Q: The target is a four-helix bundle protein from Bacteroidota: MQNFKELHIWQESMELVKEIYIITSAYPEAEKFGLVQQMRRAAVSIPSNIAEGAGRNSLLEFKRFLTISISSSNELETQLGISEMMDFIEEDVSKELQHKINILRKRVYSFIKAIDHSTNTISKT

The starting nanobody, numbered sequentially along its chain, is: QVQLQESGGGLVQAGGSLRLSCAVSGITVSIYAMYWYRQAPGKQRELVAIILIENYIGYADSAKGRFTISRDNTKNTVYLQMDNLKPEDTAVYYCNAFKSDVPYWGQGTQVTVSS

Backbone model:
């Protein structure tokens, strides 16, 4: 059983959640049950699915949960773009967070590619 | 230039242990996925163990509980500790790295387990 807390992708996604909670705390009260709630849900989903996948005894299941984390990161990036369009956050804050999301997504995708390689190699003997 | 060199194979009696080594150059083992495969005569090559870039470790069912993959970043070397060996473990064992969508293979090391 892997300790998911040792994974940098989990650690970095947890820091991203903290940053999303901080920036969304300054959003208009009207967004409390709108964009704020949606962004926090999407952000929390990223490390939650990494942890769930790491607890499985199957590389294919790990990949499945990592794919869900990537999907949640895309949702969050879209919501961040909406936040910028509505002037809820500054452009430089939005760009910095989008950069962090992109780095995280690339690291998660590297895990998926490594798992895919292991599957493909079996068939090439 | 990427090069992988396996060593540590040999003949061992059932129930014994071997430690395989894969010396790697041209790739930093701490930042790329590393793999052990094996191929028995007349069989398809099969995954034995994987160690991912952040120390996520996976094993084939046949290896779980008996084999341990690890790496030593100071020596840029990947290991496969094989305990409680069985005749069914007899195979050529290959070290593999995957960098930029390109697989790199060693020449393999023979492991023979006698009953």
């Amino acid at each position: 059983m892997q300790n998911f807390k040792e994974l940098h992708i989990w650690q970095e996604s947890m820091e991203l959640v903290k940053e999303i909670y901080i920036i969304t705390s300054a959003y208009p009260e009207a967004e409390k049950f709108g964009l704020v709630q949606q962004m926090r849900r999407a952000a929390v989903s990223i490390p939650s699915n990494i942890a769930e996948g790491a607890g499985r005894n199957s590389l294919l299941e790990f990949k499945r949960f990592l794919t869900i984390s990537i999907s949640s990161s895309n949702e969050l990036e879209t919501q961040l773009g909406i936040s910028e369009m509505m002037d809820f956050i500054e452009e430089d804050v939005s760009k910095e967070l989008q950069h962090k999301i992109n780095i995280l997504r690339k690291r998660v995708y590297s895990f998926i590619k490594a798992i895919d390689h292991s599957t493909n190699t079996i068939s090439k003997t | 230039q990427v090069q992988l060199q396996e060593s540590g194979g040999g003949l061992v009696q059932a129930g014994g242990s071997l430690r395989l080594s894969c010396a790697v150059s041209g790739i930093t083992v701490s930042i790329y996925a590393m793999y052990w495969y094996r191929q028995a005569p007349g069989k398809q090559r099969e995954l034995v163990a994987i160690i991912l870039i952040e120390n996520y470790i996976g094993y084939a069912d046949s290896a779980k509980g008996r084999f341990t993959i690890s790496r030593d970043n100071t020596k840029n070397t990947v290991y496969l500790q094989m305990d409680n060996l069985k005749p069914e473990d007899t195979a050529v064992y290959y070290c593999n790295a995957f960098k930029s969508d390109v697989p790199y293979w060693g020449q393999g090391t023979q492991v023979t387990v006698s009953s």

All structures and changes in binding here are computed predictions, not laboratory measurements.

What does Phe98→Glu in the binder's CDR3 do?

A: It is predicted to bind far worse than the starting design, our initial reference. Phe98 rests against the target's His117, and with glutamate no reliable pose emerges. A charge may be a poor substitute for the ring there.

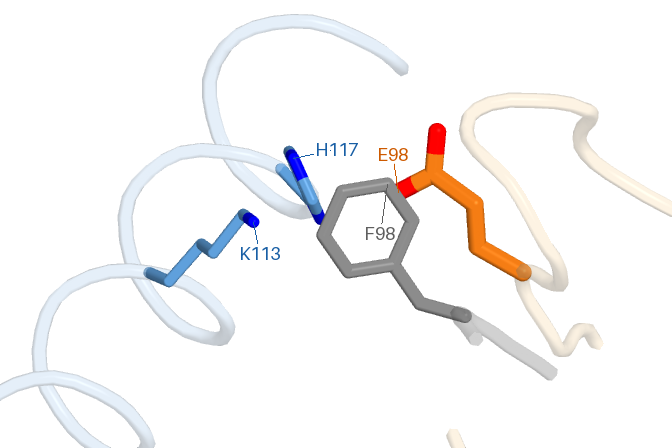
Phe98→Glu near Lys113 and His117, with the old side chain gray, the new one orange and target residues blue. Each close-up shows one of several predicted models, with close polar atoms joined by dashes; the discussion ignores those that don't recur across predictions.

Q: And Tyr35→Phe/Ile53→Arg/Ile57→Leu?

A: The modelled interface deteriorates sharply. In the reference, CDR1's Tyr35 hydrogen-bonds to the target's Ala114 backbone, while in CDR2, Ile53 touches the target's Phe111 and Ile57 bonds through its backbone to Gln2. The variant's placement is uncertain, and no single change can be blamed.

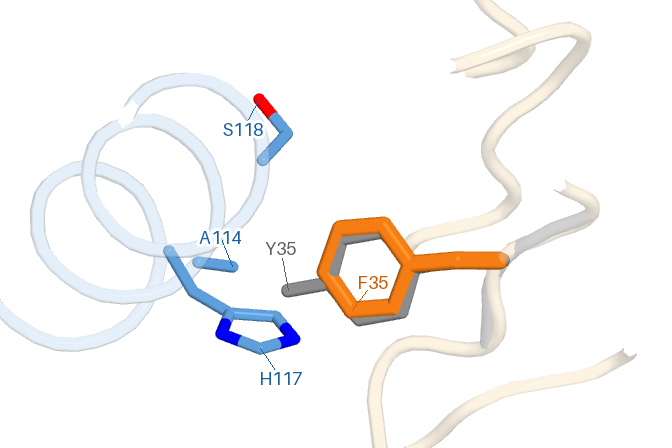
Tyr35→Phe, overlaid on the earlier pose, near target Ala114, His117 and Ser118.

Q: How does Leu52→Trp in CDR2 fare?

A: It is predicted to bind worse. Leucine lies against the target's Phe111. Tryptophan is also hydrophobic but may be too bulky, though without a dependable pose that remains a guess.

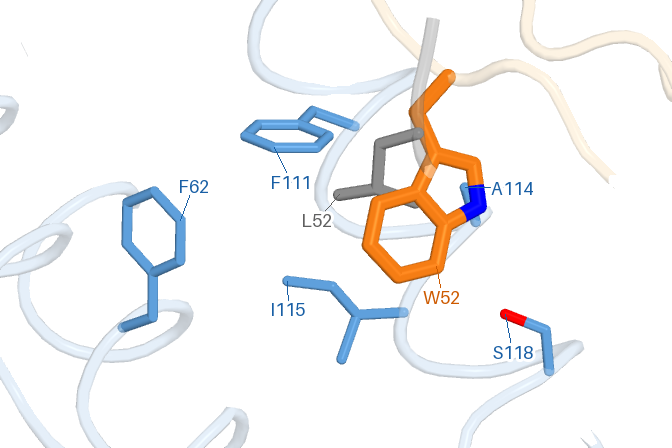
Leu52→Trp near target Phe62, Phe111 and Ile115.

Q: Next door, what about Ile53→Met?

A: The modelled interface improves, making this the reference. Methionine keeps isoleucine's contact with the target's Phe111 and also reaches Ser110, while the binder's Leu52 gains Ala114 and Ile115. A longer, flexible side chain probably settles better along this helix.

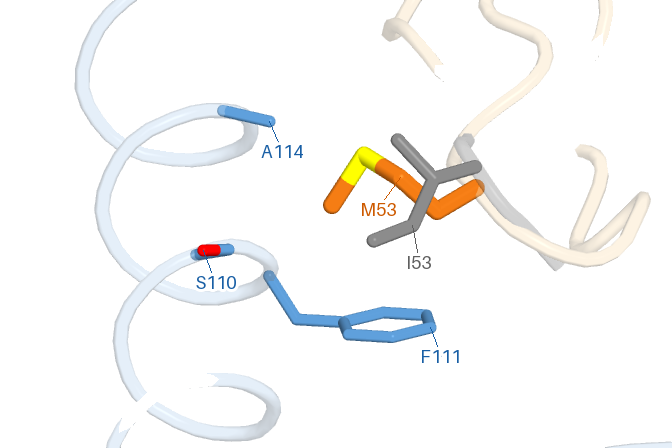
Ile53→Met near target Ser110, Phe111 and Ala114.

Q: What follows from Glu54→Thr in CDR2?

A: Predicted binding is far worse. Glutamate touches the target's Leu7, His8 and Phe111 and hydrogen-bonds to the His8 backbone. Threonine leaves the pose unresolved, perhaps because it lacks a carboxylate to accept that bond.

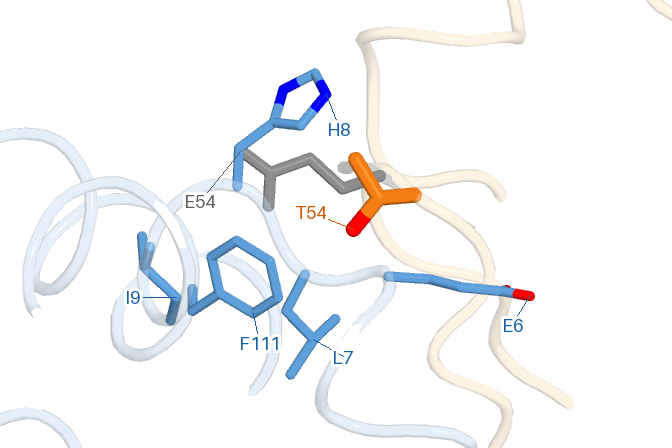
Glu54→Thr near target Leu7, His8 and Phe111.

Q: And Ile57→Asn?

A: Predicted binding is about the same, so Ile57 stays. Both residues bond to the target's Gln2 through their backbone, which may explain why the side chain matters little in this swap.

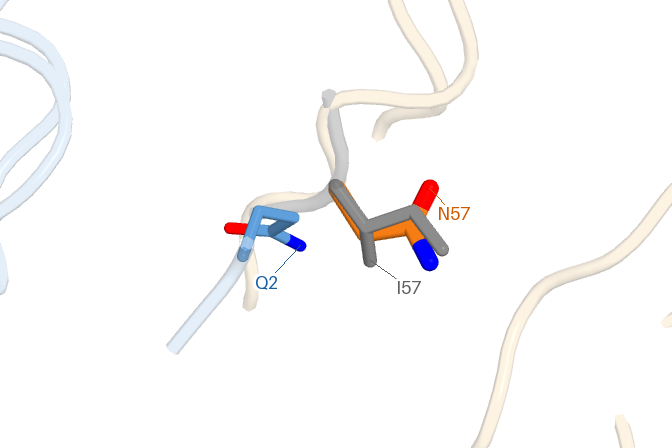
Ile57→Asn beside target Gln2.

Q: What does Phe98→Asn do?

A: The modelled interface holds level, and Phe98 is kept. The ring lies against the target's Lys113 and His117. Asparagine gives up Lys113 but touches and hydrogen-bonds to His117, apparently an even trade.

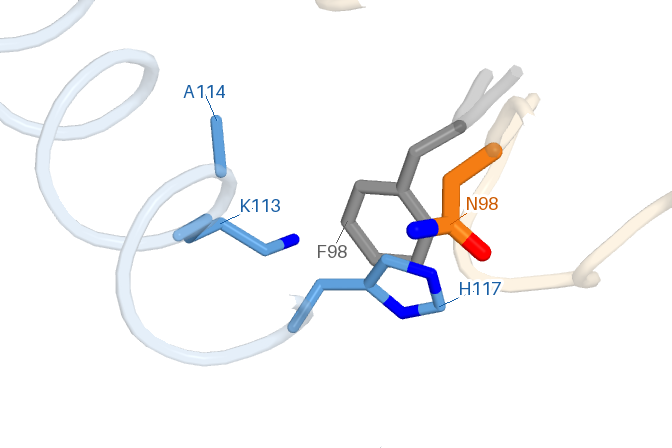
Phe98→Asn near target Lys113 and His117.

Q: And Phe98→Arg?

A: This one is predicted to bind worse. Arginine keeps the target's His117 but loses Lys113, whose positive charge may repel it. The binder's Leu52 also parts from Ile115, and its Met53 from Phe111. Since glutamate fared badly too, position 98 seems to prefer uncharged residues.

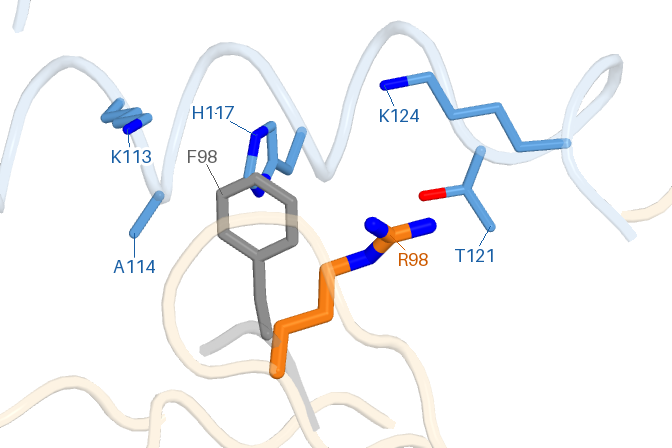
Phe98→Arg near target Lys113, His117 and Thr121.

Q: What happens with Tyr56→Asn in CDR2?

A: The modelled interface deteriorates greatly. Tyrosine spreads across the target's Gln2, Ala54, Leu59 and Phe62. Small, polar asparagine yields no trustworthy pose and probably cannot cover this largely hydrophobic patch.

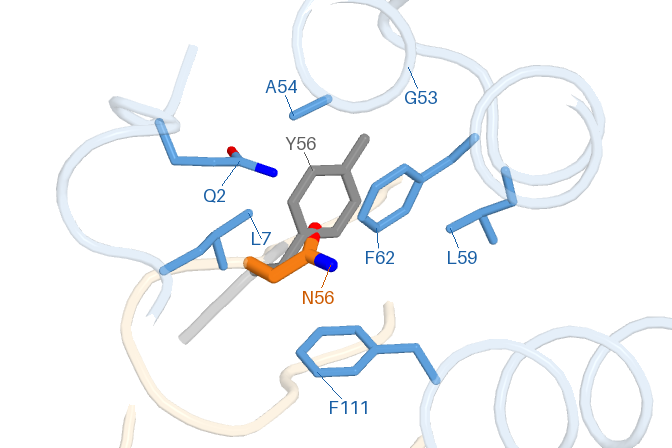
Tyr56→Asn, overlaid on the earlier pose, near target Gln2, Ala54, Leu59 and Phe62.

Q: How about Gly58→Phe, also in CDR2?

A: It is predicted to bind better and becomes the reference. Glycine makes no lasting contact, whereas the ring meets the target's Leu59, plausibly burying exposed hydrophobic surface. The binder's Met53 also picks up Ala114, while its Leu52 lets go of Ile115.

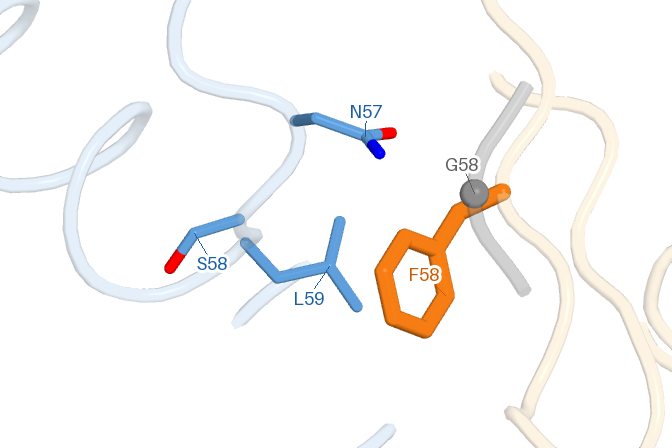
Gly58→Phe near target Asn57, Ser58 and Leu59.

Q: What does Glu54→Asp bring?

A: Predicted binding hardly moves, so the reference stands. Glutamate bonds to the target backbone at His8 and Ile9 and touches Phe111. The shorter aspartate gives up Ile9 and Phe111, but touches Leu7 and bonds to both the backbone and side chain of His8. Either acid appears to serve.

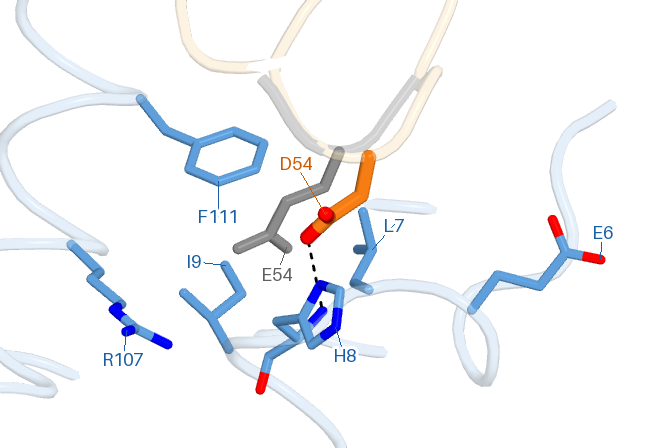
Glu54→Asp near target Leu7, His8, Ile9 and Phe111.

Q: And the combination Glu54→Asp/Tyr56→Phe/Ile57→Thr?

A: The modelled interface improves, and all three changes enter the reference. Asp54 again engages the target's His8. Phe56 lacks tyrosine's hydroxyl bond to the Ala54 backbone and leaves Phe62, but now lies against Asn3, Phe4 and Leu7 as well as Gln2 and Ala54. Thr57 adds a side-chain hydrogen bond to Gln2, and the binder's Phe58 reaches Phe62. Aspartate alone was neutral, which points to the other changes or to the combination, without separating them.

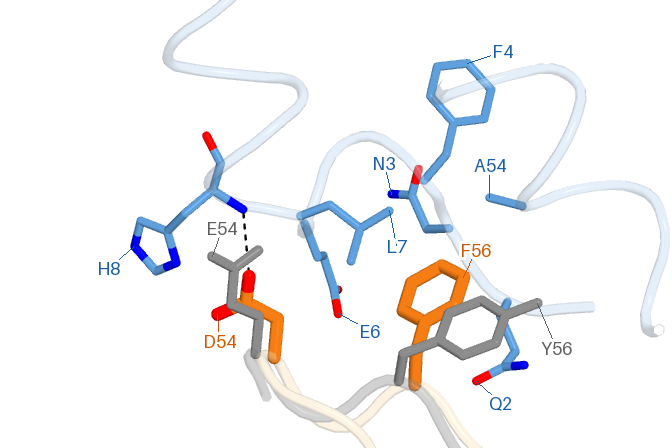
Tyr56→Phe and Glu54→Asp near target Gln2, Phe4, Leu7, His8 and Ala54.

Q: What about Phe56→Gln?

A: It is predicted to bind far worse. Glutamine retains the target's Gln2 and Leu7 but loses Asn3, Phe4 and Ala54, and contacts gained elsewhere evidently do not compensate. Together with asparagine's result, this suggests that the site needs a broad ring.

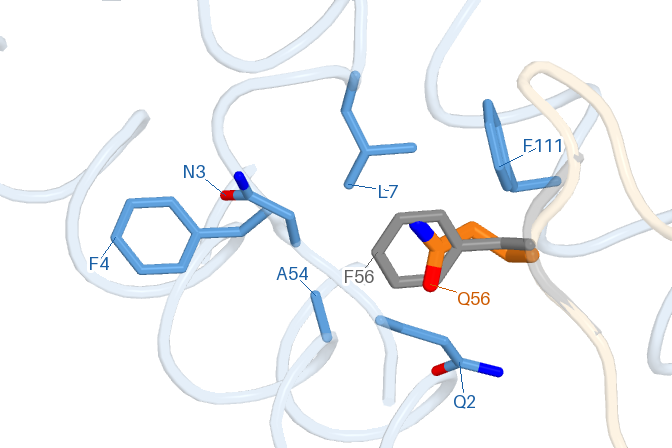
Phe56→Gln near target Gln2, Asn3, Phe4, Leu7 and Ala54.

Q: How does Tyr35→Phe/Leu52→Trp/Asn96→His turn out?

A: The modelled interface deteriorates markedly. Phe35 loses tyrosine's bond to the target's Ala114 and its contact with His117. Trp52 keeps Phe111 but trades Phe62 for Ala114 and Ile115, while His96 in CDR3 preserves asparagine's bond to His117. The binder's Phe56 also slips off Phe4. Tryptophan is a suspect, having been unfavorable alone, but this round cannot apportion the loss.

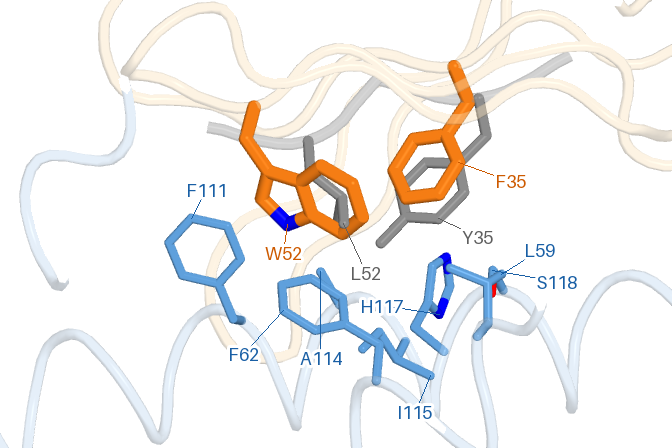
Leu52→Trp and Tyr35→Phe near target Phe62, Phe111, Ala114 and His117.

Q: And Asp54→Lys?

A: Predicted binding is much worse. Lysine still touches the target's Leu7 and His8, but aspartate's hydrogen bonds to His8 vanish, as do the binder's side-chain bonds from Thr57 to Gln2 and Asn96 to His117. Lysine cannot accept hydrogen bonds as a carboxylate does, which fits a preference for acids here.

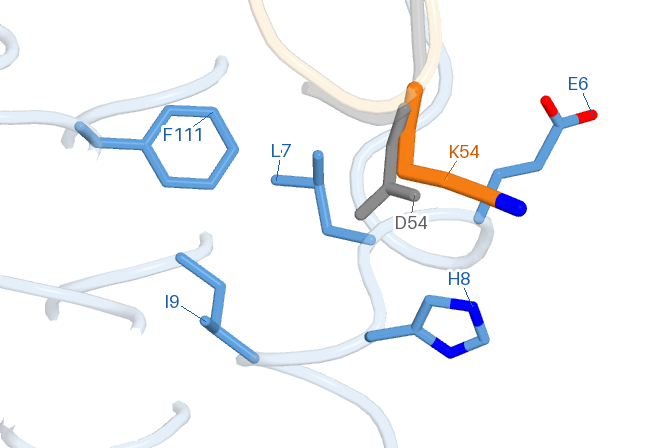
Asp54→Lys near target Leu7, His8 and Ile9.

Q: What does Ala33→Pro in CDR1 do?

A: The modelled interface is essentially unchanged, and Ala33 stays. Alanine only grazes the target's Ala114. Proline sits more fully against it, with no evident benefit.

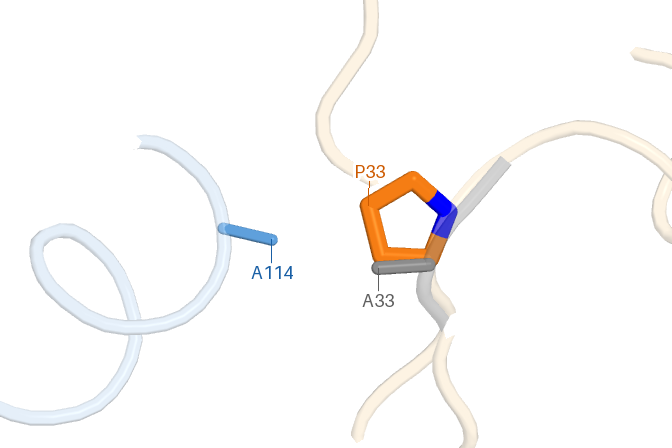
Ala33→Pro beside target Ala114.

Q: And Tyr35→Ala?

A: It is predicted to bind about as well, so the reference keeps Tyr35. Alanine forfeits the bond to the target's Ala114 and the contacts with His117 and Ser118, and the salt bridge from the binder's Asp101 to Lys113 disappears too. The contacts do not explain why this costs so little.

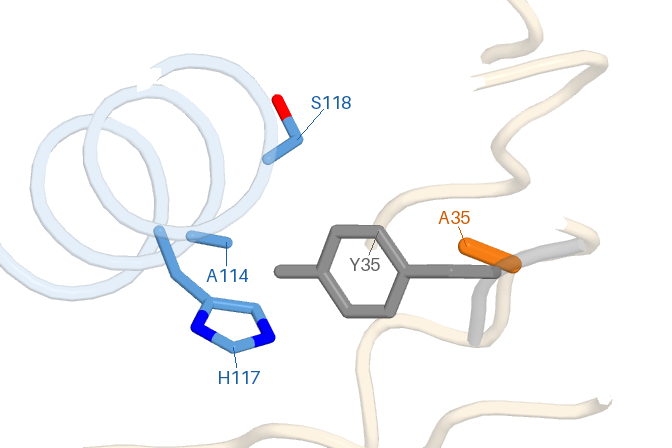
Tyr35→Ala near target Ala114, His117 and Ser118.

Q: Which design comes out best overall?

A: The one carrying Ile53→Met/Glu54→Asp/Tyr56→Phe/Ile57→Thr/Gly58→Phe, all in CDR2. It has a confidently modelled interface and is predicted to bind far better than the start.

Its sequence is: QVQLQESGGGLVQAGGSLRLSCAVSGITVSIYAMYWYRQAPGKQRELVAIILMDNFTFYADSAKGRFTISRDNTKNTVYLQMDNLKPEDTAVYYCNAFKSDVPYWGQGTQVTVSS

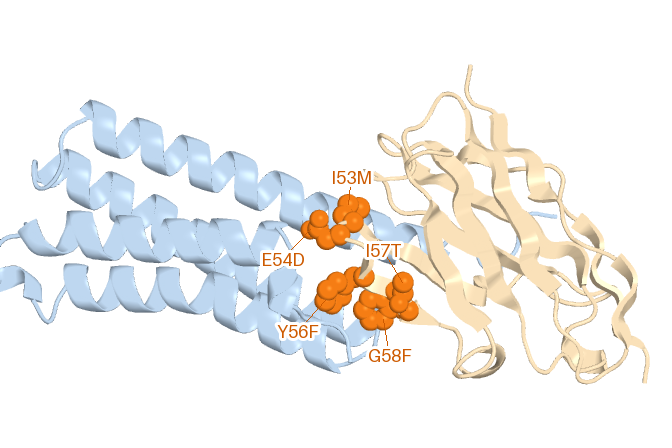
The final complex, with the target pale blue, the binder pale orange and side chains that differ from the start as orange spheres.

Q: So what does this target want from a binder?

A: The predictions favor an interface carried by CDR2. They call for an aromatic ring at binder position 56, against the target's N-terminal residues and Ala54, and phenylalanine at 58, over Leu59 and Phe62. Leucine at 52 and methionine at 53 suit the surface around the target's Phe111, and an acid at 54 suits its His8. Position 57 bonds to Gln2 through its backbone and allows some variety, with threonine adding a side-chain bond.

Near the target's His117, the predictions favor an uncharged residue at binder position 98, either phenylalanine or asparagine, while Tyr35 appears dispensable despite its contacts. They weigh against polar amides at 56, threonine or lysine at 54, tryptophan at 52, and either charge at 98.